Editing a minibinder against mannose-6-phosphate isomerase

Our target was mannose-6-phosphate isomerase from Actinomycetes.

Target sequence: MTAEPVSGPDRRSAPAATSAPAATPASAGSAHAVPEAAAAEPPRGAWANPVDLKAAFDSFEALWSPRIVARVNDYDIRIAKVAGEHVWHTHSDTDELFLVLAGTLHVAVRDEPGKGERVIILNRGEIFVVPRGVEHRPASPAGASILLVEPRGTLSVGDRHDLLPDHVEATTGHALA

Starting binder: MTEEEKEERYREFKESLRYAFRNYFENPGKYAVLGSGIPDDMLEMSDDEYEVYKRAYREAWEEVQR

Predicted structure:
Amino acid sequence: MTAEPVSGPDRRSAPAATSAPAATPASAGSAHAVPEAAAAEPPRGAWANPVDLKAAFDSFEALWSPRIVARVNDYDIRIAKVAGEHVWHTHSDTDELFLVLAGTLHVAVRDEPGKGERVIILNRGEIFVVPRGVEHRPASPAGASILLVEPRGTLSVGDRHDLLPDHVEATTGHALA
Amino acid sequence: MTEEEKEERYREFKESLRYAFRNYFENPGKYAVLGSGIPDDMLEMSDDEYEVYKRAYREAWEEVQR
Repeated sequence: MTAEPVSGPDRRSAPAATSAPAATPASAGSAHAVPEAAAAEPPRGAWANPVDLKAAFDSFEALWSPRIVARVNDYDIRIAKVAGEHVWHTHSDTDELFLVLAGTLHVAVRDEPGKGERVIILNRGEIFVVPRGVEHRPASPAGASILLVEPRGTLSVGDRHDLLPDHVEATTGHALA
Repeated sequence: MTEEEKEERYREFKESLRYAFRNYFENPGKYAVLGSGIPDDMLEMSDDEYEVYKRAYREAWEEVQR
């Protein structure tokens, strides 16, 4: 996981009319960058039992609100319930893996300048990796349960994004309850 | 699943998906909760049932692309 330097707290959420909140300042590098304590040993017993994903999904109802269910090296394994549209966003320094566990996920991407969008549709059992720097917008017109893999501390809306609608949360992931 | 069961599930999925897609296209940014009943049950869906779902999904999606 590459921790991003702290960007200035400036007008990164500037009004949509003038500019996206600038090219740089995601809420990245949030003020909690004290990695040495966070890199300590995992909790006792955390690795000793499998994680039951059905039970994990049953423990929350929030959409677009990833839960961290495991960690592998510097990466979170996150799960999320999704429906409707997320937001167009980019992760400058990190790739993002999507795996569909149930339902169907659409990932719109803008991977070539001037060529518009294309949409990748993922069904149960399929994986897709959005490379760093590629602008994308996940959506699920009929709903999906998904698994994500991305570095610890990665913000759910990326480090550059369109104006956040009310239903989209900027989060680095939640612990299971 | 019997063929009769598959056909009944297909019709149920197709109807629910048409409803979900209509709502999605009418208000995609605001639609955050699917009332169709699809998401919560799908982790337990059998392979046979999921193939029926995929067929219904593809066909309903193609319909709304017009």

Every structure and binding outcome here was computed rather than measured.

In the first step the binder was changed by Y24L, and what followed was a large drop in predicted binding. Tyr24, on the binder's first helix, had rested against the target's Gly84, Glu85 and Pro141 and hydrogen bonded to Glu85. With leucine, the binder could not be placed reliably. Leucine lacks both the flat ring and the hydroxyl, and either loss may have mattered. The starting sequence remained the working design.

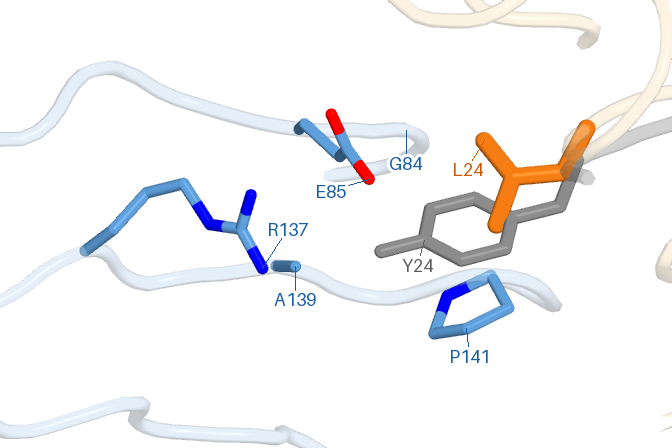
Y24L is shown near target Gly84, Glu85 and Pro141, with the old side chain gray, the new one orange and the target's residues blue. Each close-up shows one of several predicted models, with close polar atoms joined by dashes; the text follows the consensus of the predictions, so the two can differ.

Next came S36P and P39L, in the loop between the binder's helices, and predicted affinity improved. Position 36 made no lasting contact before or after. Leu39, however, reached target Ala144, where proline had held nothing steadily. The binder's Tyr50 also gained contact with target Asn123, and its Tyr53 a hydrogen bond to target Thr104. Added nonpolar packing or a stiffer backbone at 36 could have helped. Both edits entered the working design.

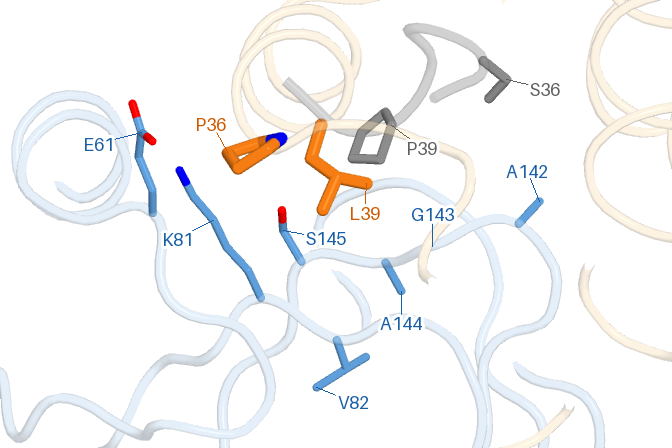
S36P and P39L are shown with target Lys81, Gly143 and Ala144.

When L17Q, L39P, L43Y and Y57I were introduced together, modelled binding weakened greatly, and no dependable complex emerged. In the binder, Leu17 had only grazed target Ala142, while Leu39 had met Ala144. Leu43 had nestled among the target's Lys54, Phe57, Leu101 and Ala102, a largely nonpolar patch that might not accommodate tyrosine. Tyr57, on the second helix, had lain against target Thr104 and hydrogen bonded to His106. No single edit could be blamed, and none was kept.

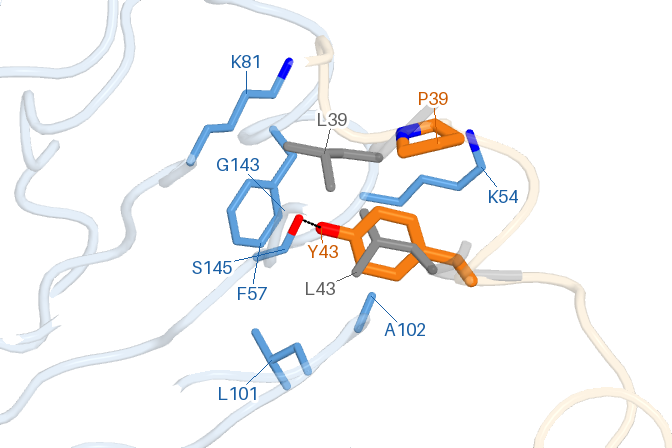
L43Y and L39P are shown with target Lys54, Phe57, Lys81 and Leu101.

G35P was favorable for predicted binding. Neither glycine nor proline at this loop position touched the target steadily, but the neighboring Leu34 gained contact with target Ala83 and Gly143. Meanwhile the binder's Tyr53 lost its contact with target Gly103 and its hydrogen bond to Thor104. Proline restricts a backbone that glycine leaves free, so the benefit plausibly came from shaping the loop. Pro35 was carried forward.

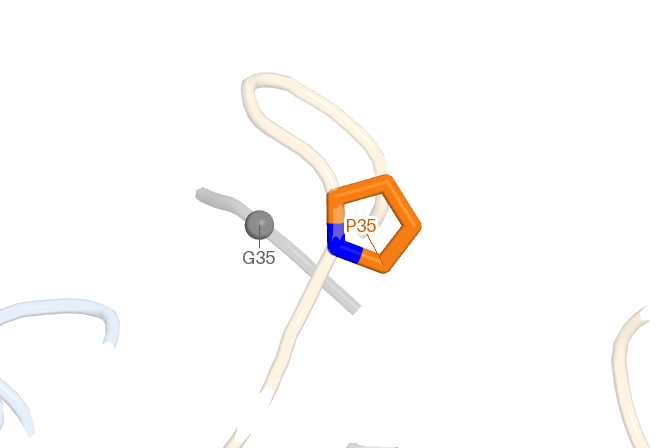
G35P is shown with the old binder laid onto the new pose and no target residue close enough to draw.

The binder with S16A, P28G, L34V and M42G was a stronger predicted hit than the working design. Position 16 stayed out of contact, and Gly28 just brushed target Glu85. Val34 kept leucine's contacts with target Ala142 and Gly143 but gave up Ala83. Gly42 lost methionine's contact with target Gly103 and only skimmed Ala102 and Arg124.

Around them, the binder's Ala32, Pro35 and Ile38 settled onto target Pro141, Ala142 and Gly143 respectively, although Ala20 let go of Ala142 and Leu39 of Gly143. A close approach of like charges, binder Asp40 and target Asp58, also disappeared. Smaller side chains may have let the loop fit more closely, but the credit belonged to the group, and all four were kept.

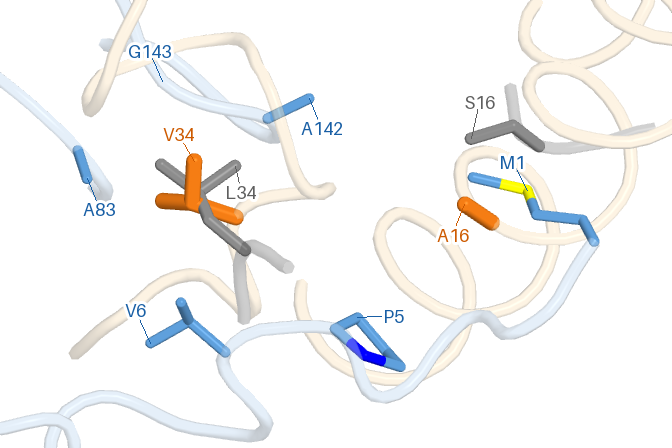
L34V and S16A are shown with target Ala83, Ala142 and Gly143.

V33L probably made no difference to binding, according to the prediction. Neither side chain at this loop position had a lasting partner on the target, so the extra carbon apparently had little to offer. The working design kept Val33.

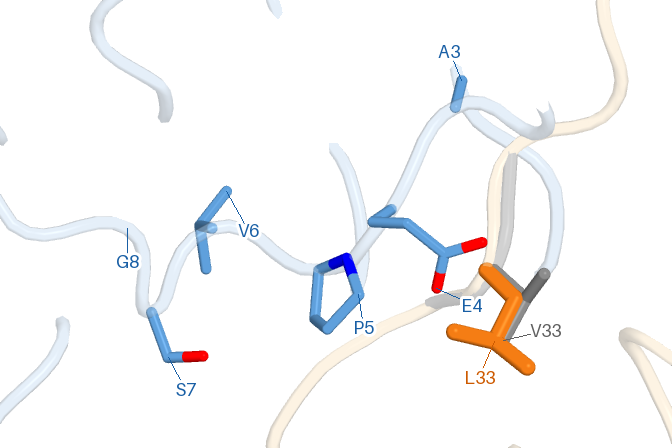
V33L is shown with the target stretch from Ala3 to Gly8.

The binder was then changed by F13M, A20Q, V34D and Y57K, and the predicted result was severe impairment, with no trustworthy bound arrangement. The binder's Phe13 had made no steady contact, and Ala20 had lightly touched target Pro141 and Ala142. Val34 had covered target Ala142 and Gly143, which offer aspartate no countercharge. Lysine at 57 removed the ring and hydroxyl that had engaged target Thr104 and His106. Either new charge could have been costly, and the set was dropped.

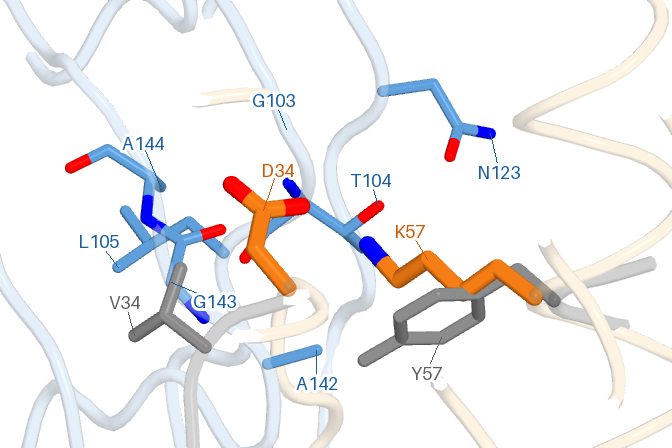
V34D and Y57K are shown on the earlier design's pose, with target Thr104, Ala142 and Gly143.

The next step was A20L alone, and computed affinity worsened. Where the first helix's alanine had only brushed target Pro141 and Ala142, leucine pressed against Ala142. But the binder shifted, separating its Val34 from target Gly143 and its Leu43 from Leu53, and breaking Tyr53's hydrogen bond to the target backbone at Thor104. The larger side chain seemed to buy local contact at the expense of the wider fit. Ala20 stayed.

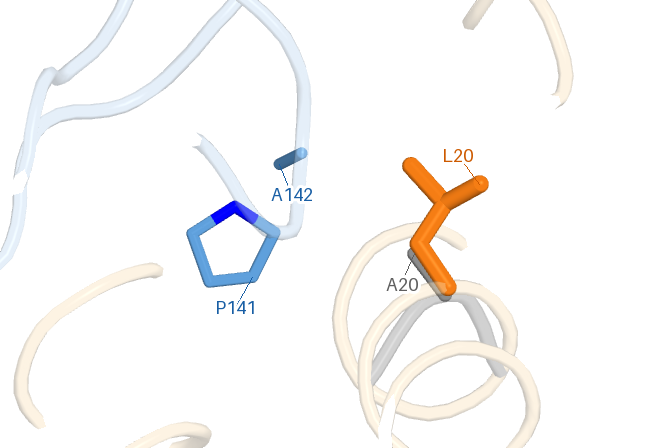
A20L is shown with target Pro141 and Ala142, the old binder laid onto the new pose.

When Y50R and Y57F were introduced into the second helix, predicted binding weakened sharply, and the binder's placement became uncertain. Tyr50 had hydrogen bonded to the target backbone at Gly103 and Arg124 while lying against Asn123 and Arg124. Arginine there may have been repelled by target Arg124. Phenylalanine at 57 kept the ring but lacked the hydroxyl that had bonded to target His106. The two effects could not be separated, and both tyrosines were retained.

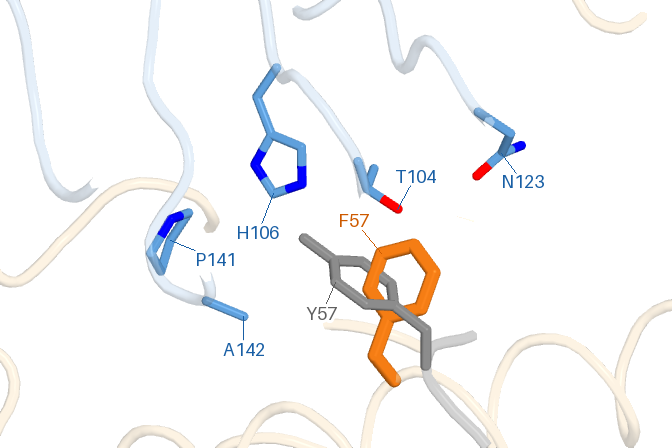
Y57F is shown with target Thr104, His106 and Pro141.

The pair A16Y and V34Y was unfavorable for modelled binding. Unlike alanine, Tyr16 reached target Ala142 and hydrogen bonded to its backbone, but Tyr34 lost valine's hold on Ala142 and Gly143. As the binder moved, its Ala20 and Leu39 gained contacts, while Ala32 and Pro35 came away from target Pro141 and Ala142. Large rings may have crowded this stretch of the target. Neither edit was kept.

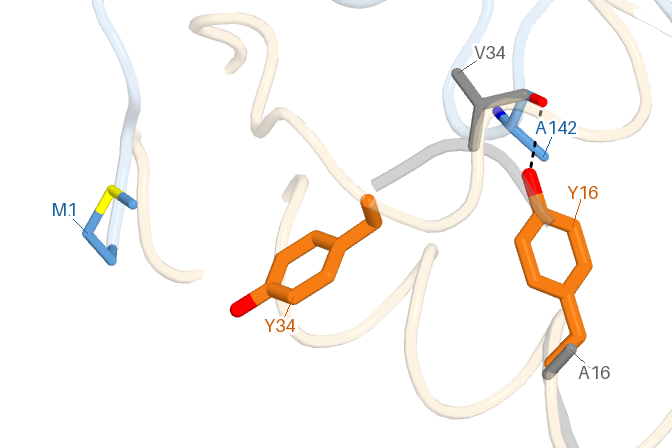
V34Y and A16Y are shown with target Met1 and Ala142, the old binder laid onto the new pose.

The binder with F21Y and Y50L was a weaker predicted hit than the working design. Tyr21 sat on target Pro141 as phenylalanine had. Leu50 still touched target Arg124 but lost Asn123 and tyrosine's hydrogen bonds to the target backbone. The salt bridge from binder Asp47 to Arg124 went too. New backbone hydrogen bonds from binder Gly42 and Leu43 to that arginine apparently did not compensate. The contacts made position 50 the likelier cause, and both edits were set aside.

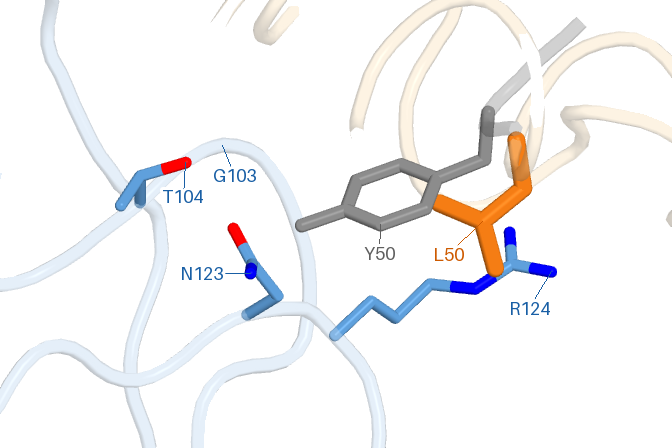
Y50L is shown with target Gly103, Asn123 and Arg124.

Together, Y24M, P35R, E44A and Y57E probably impaired binding, and by a wide predicted margin. Met24 kept target Pro141 but lost Gly84 and Glu85. Arg35 traded proline's contact with target Ala142 for a salt bridge and hydrogen bond to Glu61, while approaching the like charge of Lys81. Ala44 scarcely reached target Lys54, which glutamate had leaned on. Glu57 hydrogen bonded to target Thr104 and touched Ala142, but lost His106. The binder shifted, and its new polar contacts seemed a poor exchange. All four edits were discarded.

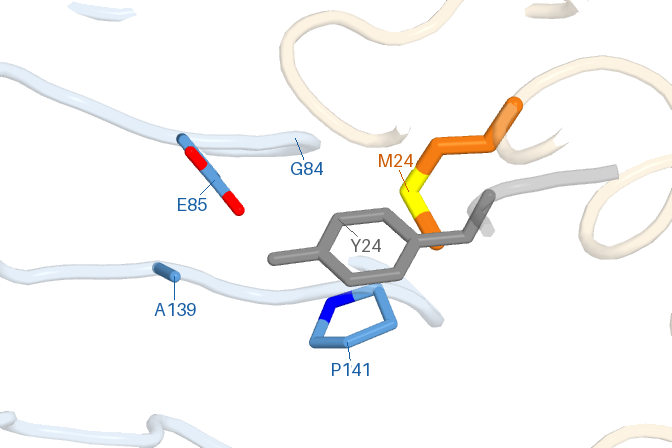
Y24M is shown with target Gly84, Glu85 and Pro141.

The binder was next changed by Y50L and Y57Q, and a large loss of computed binding followed. Leu50 stayed against target Arg124 and Gln57 against Thr104, but the tyrosines' hydrogen bonds were gone. The binder moved, and its Asp47 again lost the salt bridge to Arg124. This fared worse than the earlier pair containing Y50L, which suggested an added cost at 57, although that pair had also carried F21Y. The working design was unchanged.

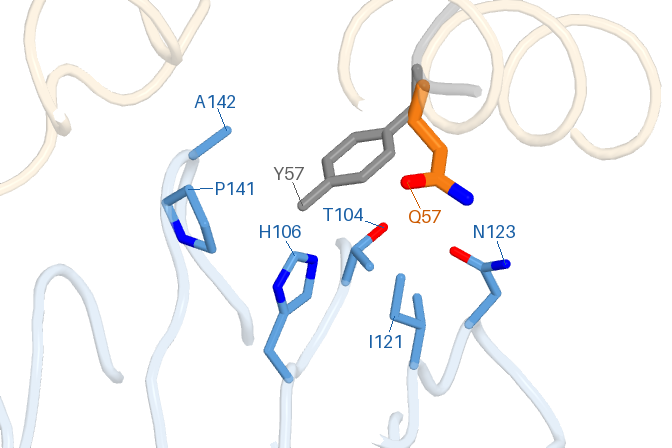
Y57Q is shown with target Thr104, His106 and Ile121.

Then came L39A and E44P, and predicted affinity worsened greatly. The binder's Leu39 had lain against target Lys81 and Ala144, whereas alanine merely grazed Lys54. Pro44 gave up glutamate's contact with target Lys54 and only brushed Arg124. In the shifted complex, the binder's Ile38 left target Gly143, and Leu43 left Leu53 and Lys54. Lost bulk, an ill-placed backbone constraint or both may have unseated the loop. Neither edit went forward.

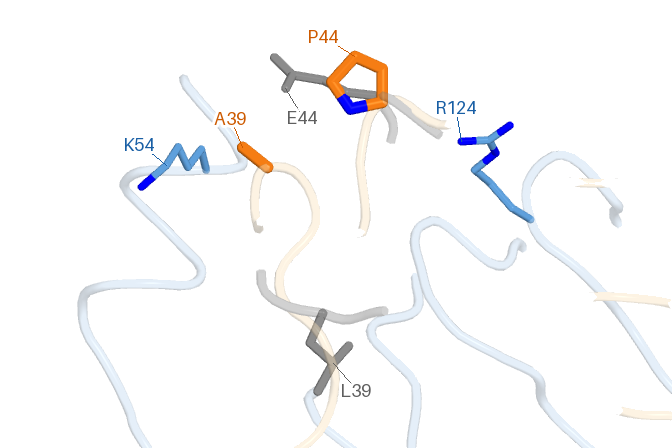
L39A and E44P are shown with target Lys54 and Arg124, the old binder laid onto the new pose.

When L39T and Y50E were introduced, modelled binding became far weaker. The shorter, more polar Thr39 lost target Lys81 and Ala144 and found no steady replacement. Glu50 formed a salt bridge with target Arg124 but lacked tyrosine's bonds to the target backbone. The binder shifted, with Ala32, Val34 and Ile38 losing contacts along target Pro141 to Gly143. A matching charge was evidently not enough to offset these losses, and the pair was dropped.

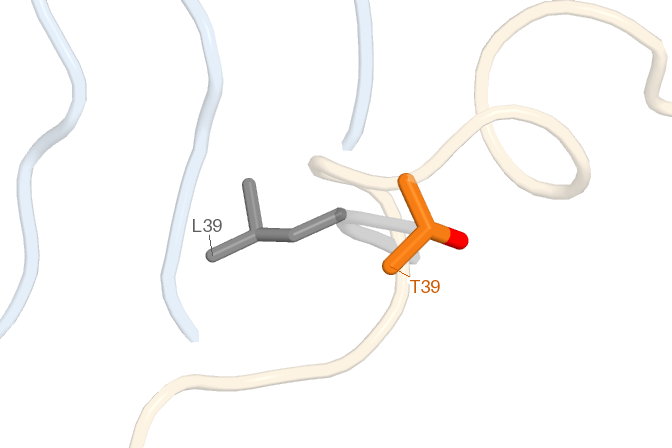
L39T is shown with the old binder laid onto the new pose and no target residue near enough to draw.

The loop edits G29K and A32K were strongly unfavorable for predicted binding. Lys29 kept glycine's backbone hydrogen bond with target Glu85 and added packing and a salt bridge there. Lys32, however, lost alanine's seat on target Ala83 and Pro141 and only skimmed Leu63. The binder moved, and although its Lys30 and Tyr31 found new contacts, Tyr24 no longer lay against target Glu85, and Val34 left Ala142 and Gly143. Lysine may have been too long for the space at 32. Both edits were discarded.

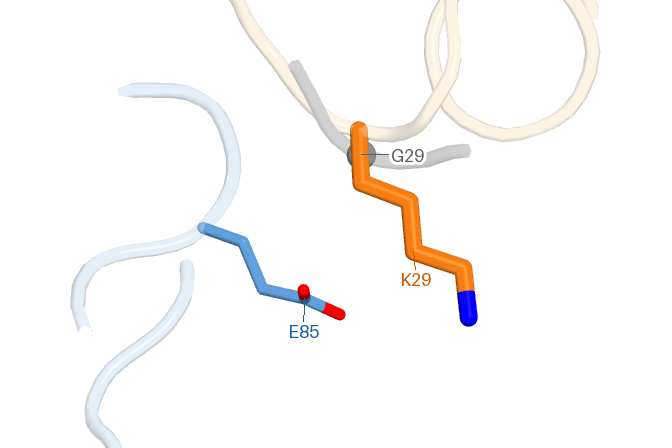
G29K is shown with target Glu85.

The binder with R9M was predicted to be a hit comparable to the working design. This position on the first helix had no lasting target contact with either side chain, which plausibly explained why removing its charge mattered so little. Arg9 was retained.

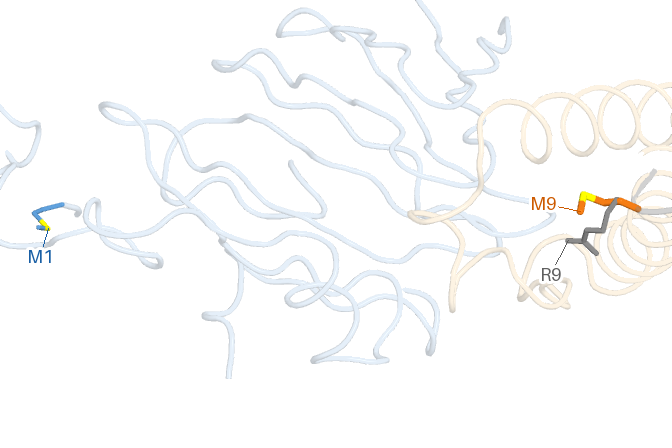
R9M is shown with target Met1.

The best design overall therefore carried S16A, P28G, L34V, G35P, S36P, P39L and M42G. It was predicted to bind far better than the start, with a confidently modelled interface.

Final binder: MTEEEKEERYREFKEALRYAFRNYFENGGKYAVVPPGILDDGLEMSDDEYEVYKRAYREAWEEVQR

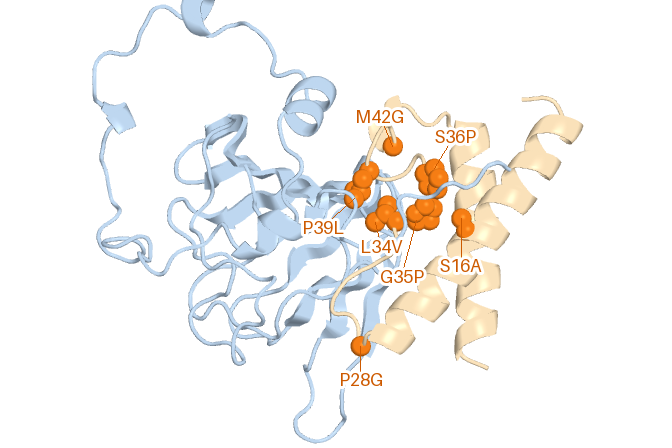
The whole final complex is shown with the target pale blue, the binder pale orange and the side chains that differ from the start as orange spheres.

So what did this target want? The predictions favored tyrosines that combined packing with hydrogen bonding: binder Tyr24 at target Glu85, Tyr50 at Gly103 and Arg124, and Tyr57 at Thr104 and His106. Every variant replacing one fared worse, though only Tyr24 was tested alone. Around them, the binder's aromatic Phe21 and Trp61 met target Pro141, Tyr53 bonded to Thor104, and the acidic Asp47 paired with Arg124.

In the binder's loop, the predictions favored compact nonpolar residues, with Ala32, Val34, Pro35 and Ile38 following target Pro141 to Gly143. Proline at 35 was the one improvement isolated by a single edit. They also favored leucine at 39, against target Lys81 and Ala144, and at 43, against Leu53, Lys54, Phe57 and Leu101. They argued against bulk at 20 and, on the evidence of grouped edits, against large or charged residues at 32, 34 and 35, a shorter side chain at 39, and new salt bridges gained at the cost of the existing fit.